Q: A phenylalanine stands out on a helix of Spy1614, an uncharacterized protein from Streptococcus pyogenes serotype M6. How does an antibody Fv engage the surface around it?

The target is MTVKINTKDGLIELSDDVIATVVGGSATEIFGVVGMASKSAIKDNFQSLLRKENYAKGVVVKSTDLGISVDVYTVMSYGVKISEVSKNIQERVKFNLESQLGLTADMVNVYVQNIKVVGEN

The starting Fv is VH: QVQLVQSGAEVKKPGASVKVSCKASGYTSDFAHIHWVRQAPGQGLEWMGRIFPLVGFKKYAPRLQDRVTMTRDTSTSTVYMELSSLRSEDTAVYYCARQSVFRKSKEYYWGQGTTVTVSS VL: DVVMTQSPLSLPVTLGQPASISCKSSQSLNLSGDVHLLNWFQQRPGQSPRRLIYEASNRDSGVPDRFSGSGSGTDFTLKISRVEAEDVGVYYCMQTKTNTYTFGQGTRLEIK

In silico complex, binder last:
């Protein structure tokens, strides 16, 4: 799928992979987010060995009547306030989509797939 | 290591245009913006605009938007800044700077600067 | 446009002493939580600028820990705990909260 934006200077065409990469990168930068989670039923232990620095992991991009919608699947630290971290993800993702790509997001849906205790050492 | 190499100094007459190039190398990700910033002699920094070369997204400073054009050539990893209808107050050093989209490597890497002199 | 106002514009400092530079914006630079979209740049004589601080308080890679940034909303401060000779130059704040970035006027740091 591609997202097309008409600008004063012409057409910008964005692939889902580009959008997902910006969204995933934005989400992983929020305090309390340990990482991205796969939407699929594949176990994280096996997948963590196979995928490194894949910012598009755990992001689903959808077209809507009002713009785009993104679903963000996350792993969060134990003990964080999930509602606050989720709100920070939504705000950062919306801002970065506009500032980096010129996209207005209709919705940013945050899903907490796992909670991990952050280990010592 | 990221390097930005700019084209050489230019001398122009009022009313002409100038096109400055900025070639980037040594980066591992295409997810970055190229900014243009100028500095008139003895003056501070002025942000001119930015381009995201991967997708072509651009923003220009409102004071310059009628005279500035930023373009890219992805095959050579080069961006261009063109400023038209030059005036003596456009005499400045013009810098390009690369900023990654991602926070972990949100460093700015700067070009060496290009001196543009506009004189009658 | 967001107006960025620095003070002082000139800052003579004795080697080894602290320095403090103020930057005020005409609008809040808060994005979310404790994130403020304010950068600090250093330009040494005859050199290209270099970013020191991003998001108000985070040092860039390779920036000495004697540099620190603080502040929130519209008021921000860059501090140098002990000024060294290599710190001579001009310091600029820059906001990235809006689509059109703006710099402060610059603060020239000089050794007395």

A: Everything said here about structures and binding comes from computed predictions, not measurements. HC and LC mark the antibody's heavy and light chains, each numbered sequentially.

That residue, target Phe95, lies against LC Leu31 and Leu37, while target Arg92 forms a salt bridge with LC Glu55. HC Phe31 and Phe102 cover the helix around target Thr21, and HC Phe52 and Phe57 meet target Leu101.

Q: What does HC His33→Leu do in CDR-H1?

A: It is predicted to improve binding and becomes the best design so far. Histidine hydrogen-bonds to target Gln100 and rests against it, whereas leucine makes no lasting contact. However, HC Phe52 now reaches target Gln100, and HC Val55 reaches target Leu101. Better packing nearby may outweigh the lost bond.

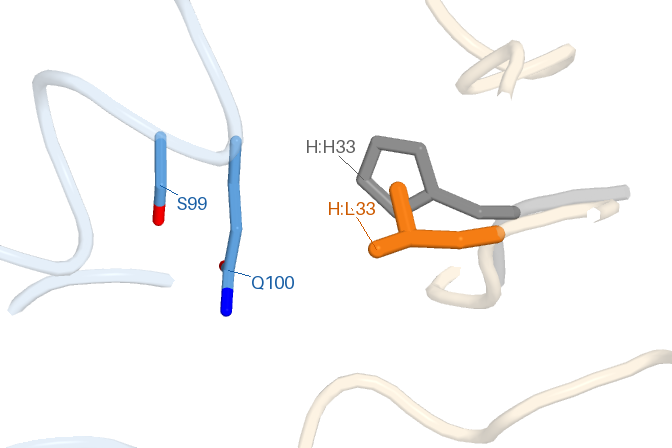
HC His33→Leu, with the old side chain gray, the new one orange, and target Ser99 and Gln100 blue. The close-ups each come from a single predicted structure, whose polar contacts are dashed; the description keeps to bonds found in a majority of the models.

Q: Building on that, what about HC Phe57→Asn/LC Gly33→Pro?

A: Computed binding goes down. In CDR-H2, Phe57 spans target Ile12, Gln100, Leu101 and Gly102, but asparagine offers only a hydrogen bond to the Gln100 backbone. The proline loses glycine's faint contact with target Asn88. Uncovering a hydrophobic patch is a plausible cause, though the edits are not separated.

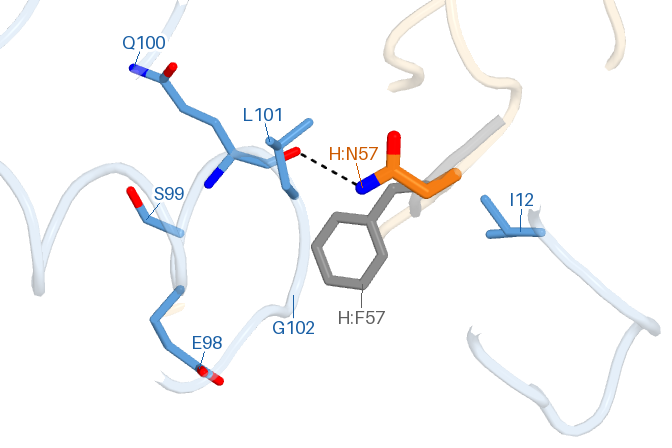
HC Phe57→Asn beside target Ile12, Gln100 and Leu101.

Q: And HC Phe57→Asn/LC Lys97→Phe?

A: This pair is predicted to weaken binding greatly. Asparagine again trades broad packing for a backbone hydrogen bond, while LC residue 97, in CDR-L3, only grazes target Phe95 either way. The contacts do not explain the steeper fall.

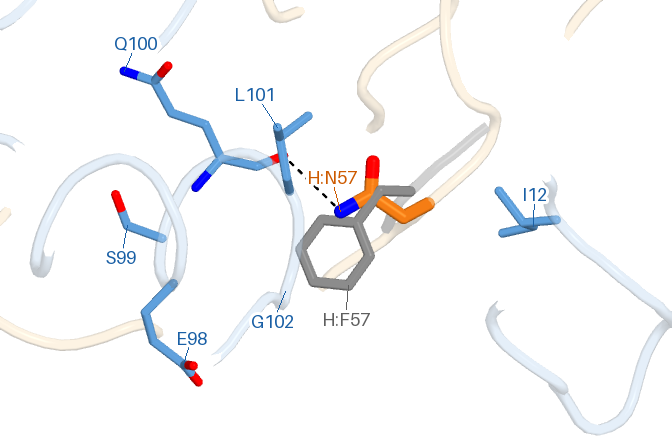
HC Phe57→Asn with target Ile12 and Glu98 through Gly102.

Q: How does HC Phe31→Thr/LC Glu55→Gln fare?

A: It is expected to hurt badly, and the Fv cannot be placed reliably. Previously, HC Phe31 in CDR-H1 covers target Val18, Thr21 and Val22, and LC Glu55 in CDR-L2 pairs with target Arg92. Threonine is much smaller and glutamine is uncharged, so either loss could matter.

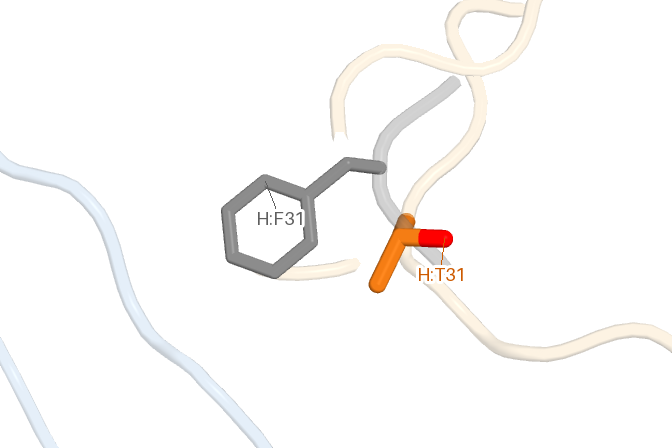
HC Phe31→Thr, with the old binder laid onto the new pose.

Q: What happens with HC Phe52→His/HC Phe57→Leu?

A: Computed binding goes down sharply, leaving no trustworthy arrangement of the complex. Both original CDR-H2 rings lie against target Gln100 and Leu101. A more polar ring and a smaller aliphatic side chain probably cover that patch poorly.

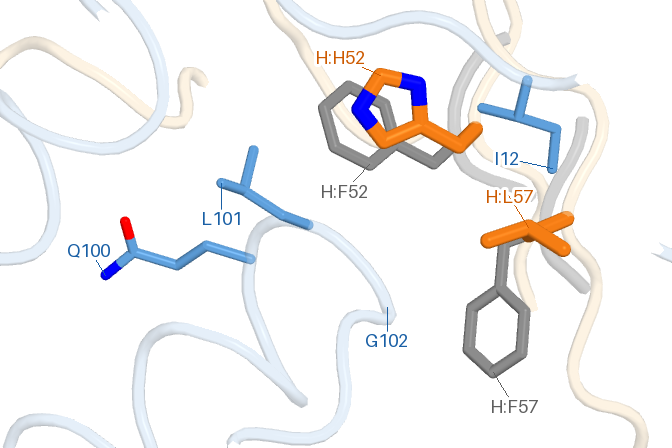
HC Phe52→His/HC Phe57→Leu near target Ile12, Gln100 and Leu101, with the old binder laid onto the new pose.

Q: What about HC Gly56→Gln/HC Phe57→Gln?

A: These edits are predicted to impair binding severely. HC Gln56 loses glycine's slight touch on target Ile12, and HC Gln57 keeps only target Leu101. The contacts that HC Phe52 and Val55 gain in the first trial also vanish, suggesting that the whole loop fits less well.

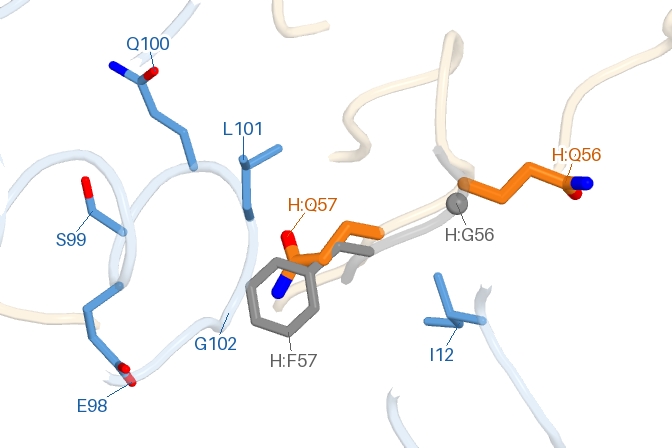
HC Gly56→Gln/HC Phe57→Gln beside target Ile12, Gln100 and Leu101.

Q: And HC Arg50→Asn/HC Lys104→Asn?

A: Computed binding stays about level, so neither edit is kept. The hydrogen bond from Arg50 in CDR-H2 to the backbone of target Ser99 disappears, but HC Lys59 takes it over, which may compensate. In CDR-H3, residue 104 merely brushes target Thr28 and Glu29 before and after.

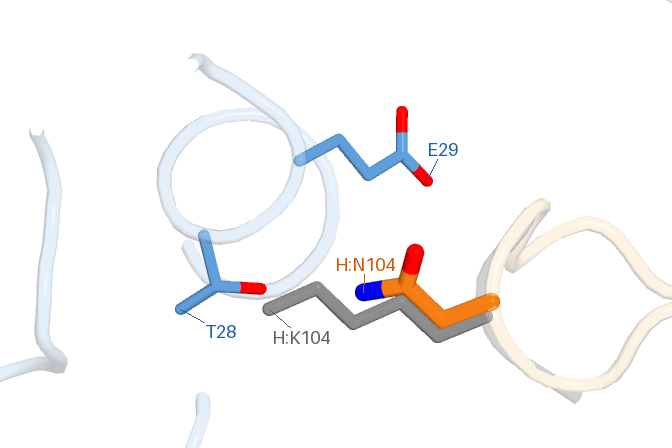
HC Lys104→Asn near target Thr28 and Glu29.

Q: What comes of HC Phe52→Ser/LC Leu31→His?

A: They are predicted to diminish binding greatly, and the Fv's position becomes uncertain. Serine removes the ring that meets target Gln100 and Leu101. Histidine puts a polar group in CDR-L1, where leucine lies against target Arg92 and Phe95. Either change could spoil nonpolar packing.

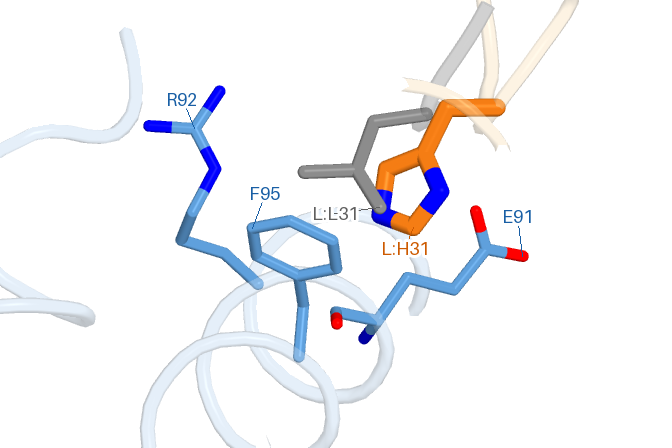
LC Leu31→His with target Glu91, Arg92 and Phe95.

Q: How about HC Leu54→Tyr/HC Phe57→Met?

A: The pair is expected to hurt. In CDR-H2, tyrosine settles against target Val18, which leucine hardly reaches. Methionine holds target Ile12 and Leu101 but loses Gln100 and Gly102, and HC Phe52 and Val55 lose contacts too. A flexible hydrophobic chain may be a poor substitute for a flat ring here.

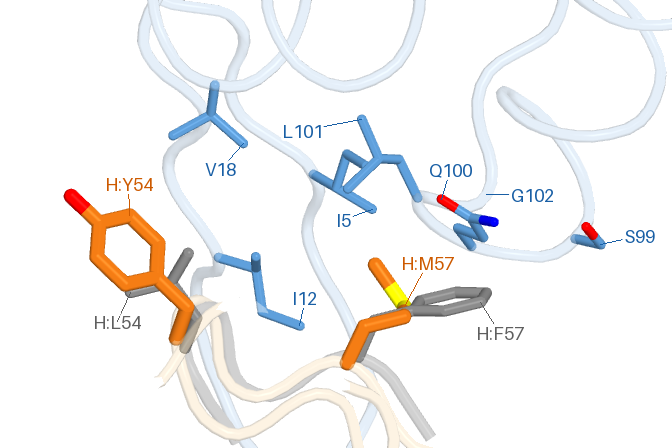
HC Leu54→Tyr/HC Phe57→Met near target Ile12, Val18 and Leu101.

Q: What does LC Ser32→Tyr/LC Gly33→Ala do?

A: It is predicted to strengthen binding, and both edits join HC Leu33 in the best design so far. In CDR-L1, serine contacts target Asn88 and Glu91, and tyrosine extends that reach to Ile30 and Arg92. Alanine, like glycine, just skims target Asn88. The ring's broader surface is the likelier cause, although no trial isolates it.

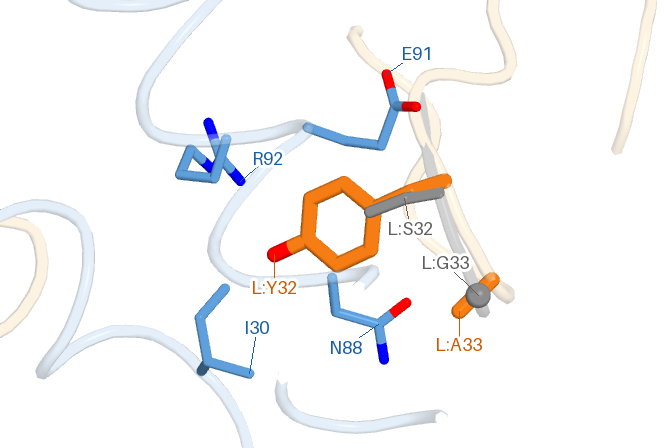
LC Ser32→Tyr/LC Gly33→Ala with target Ile30, Asn88, Glu91 and Arg92.

Q: From there, what about HC Phe31→Leu/HC Lys104→Arg?

A: Computed binding goes down. Where lysine makes only glancing contacts, arginine forms hydrogen bonds with target Thr28 and Glu29. Leucine, however, loses target Val18 and Val22 and scarcely reaches Thr21. The added polar contacts apparently cannot make up for the missing ring.

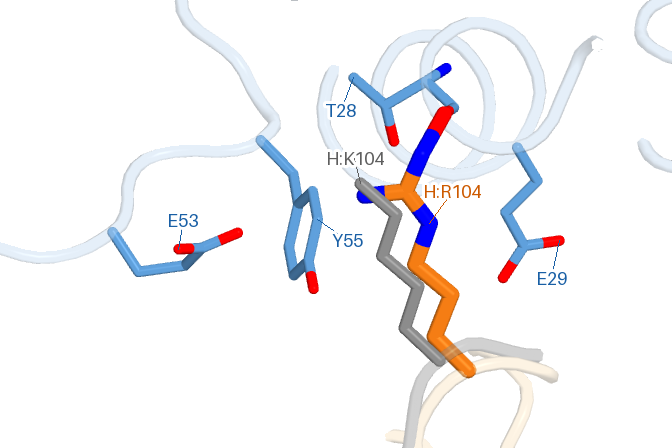
HC Lys104→Arg near target Thr28, Glu29, Glu53 and Tyr55.

Q: And LC Leu37→Gln alone?

A: Predicted binding hardly changes, and leucine stays. Both side chains rest on target Phe95 from CDR-L1, so this contact seems to tolerate a polar residue of similar size.

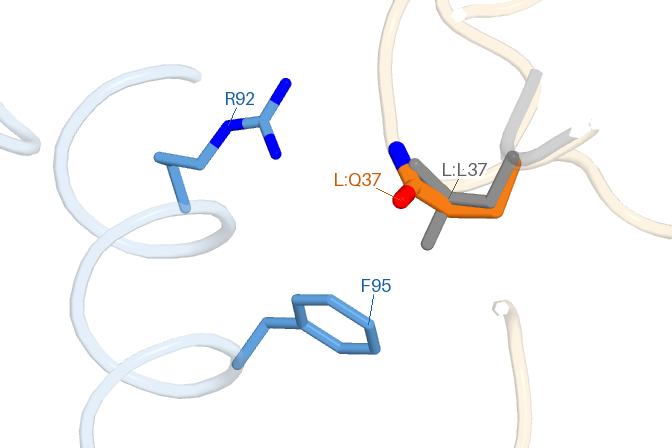
LC Leu37→Gln beside target Arg92 and Phe95.

Q: What about LC Lys97→Tyr?

A: It is expected to make little difference and is not carried forward. Like lysine, tyrosine only grazes target Phe95, so the ring probably finds little surface to cover.

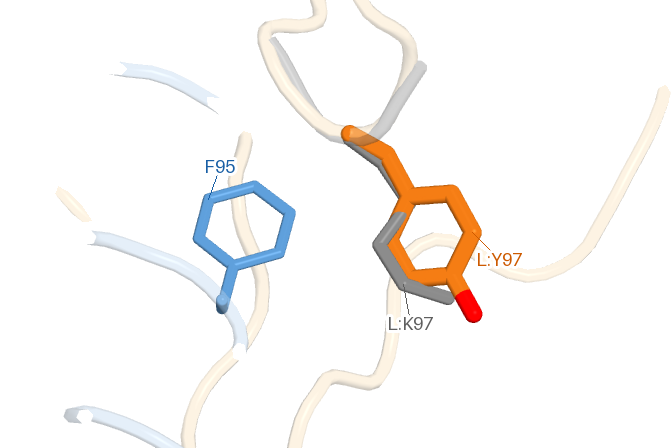
LC Lys97→Tyr beside target Phe95.

Q: How does HC Phe57→Tyr/LC Asn30→Gln fare?

A: Computed binding is about the same, so the best design so far stands. Tyrosine preserves phenylalanine's contacts with target Ile12, Gln100, Leu101 and Gly102, consistent with the ring being what matters. LC residue 30, in CDR-L1, has no stable contact in either form.

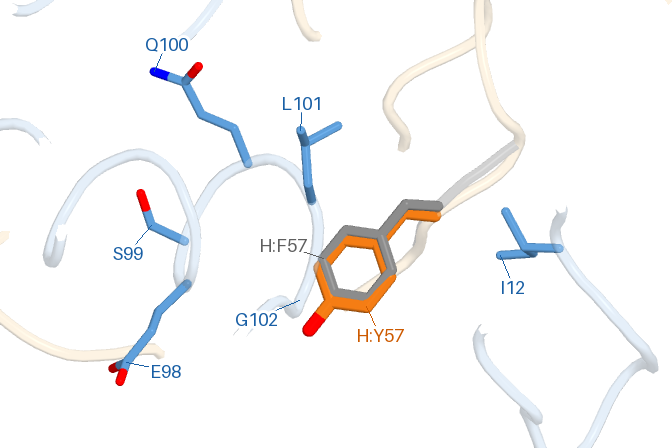
HC Phe57→Tyr with target Ile12, Gln100, Leu101 and Gly102.

Q: And HC Phe57→Tyr/HC Arg103→Thr?

A: This is predicted to boost binding slightly, and both edits are kept. Tyrosine again covers the same patch. In CDR-H3, arginine hydrogen-bonds to the backbone of target Glu29 but brings its positive charge close to target Arg92. Threonine bonds to Glu29 through both backbone and side chain, and carries no charge. Given the previous trial, threonine is the likelier contributor, perhaps by relieving repulsion, but it is never tested alone.

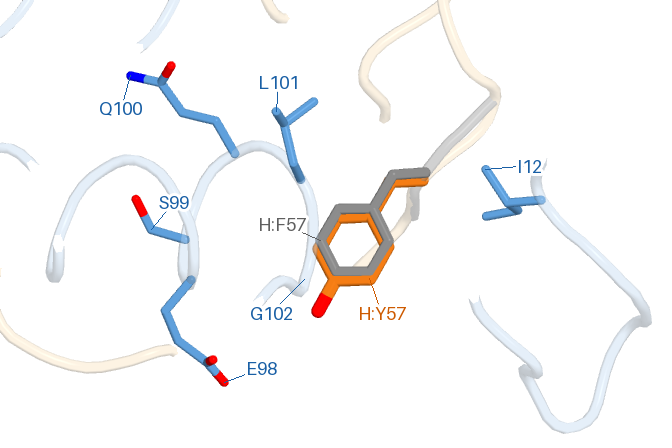
HC Phe57→Tyr near target Ile12 and Glu98 through Gly102.

Q: Which design is best overall?

A: The one carrying HC His33→Leu/HC Phe57→Tyr/HC Arg103→Thr/LC Ser32→Tyr/LC Gly33→Ala. Its predicted binding is far better than the starting design's, and its interface is modelled with confidence.

Its sequence is VH: QVQLVQSGAEVKKPGASVKVSCKASGYTSDFALIHWVRQAPGQGLEWMGRIFPLVGYKKYAPRLQDRVTMTRDTSTSTVYMELSSLRSEDTAVYYCARQSVFTKSKEYYWGQGTTVTVSS VL: DVVMTQSPLSLPVTLGQPASISCKSSQSLNLYADVHLLNWFQQRPGQSPRRLIYEASNRDSGVPDRFSGSGSGTDFTLKISRVEAEDVGVYYCMQTKTNTYTFGQGTRLEIK

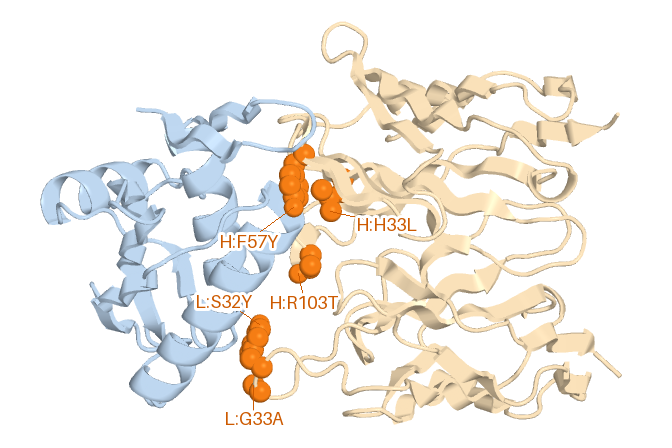
The final complex, with the target pale blue, the binder pale orange, and side chains that differ from the start as orange spheres.

Q: What does this target want from a binder?

A: The predictions favor aromatic rings spread across the site. HC Phe31 covers target Val18, Thr21 and Val22. HC Phe52, with phenylalanine or tyrosine at HC 57, covers the patch around target Leu101, and LC Tyr32 reaches from target Ile30 to Arg92. HC Phe102 adds packing at target Thr21, Gly25 and Tyr55, though no trial tests it.

Around those rings, they favor leucine over histidine at HC 33, LC Leu31 against target Phe95, and an acid at LC 55 opposite target Arg92. More tentatively, they prefer a small, neutral hydrogen-bonding residue at HC 103 for target Glu29. HC 50 and 104 and LC 37 and 97 appear more tolerant.

Most edits come in pairs, so individual roles remain inferences. The clearest thing to avoid is a smaller or nonaromatic side chain at HC 31, 52 or 57: every trial with one lowers computed binding, even when new hydrogen bonds form.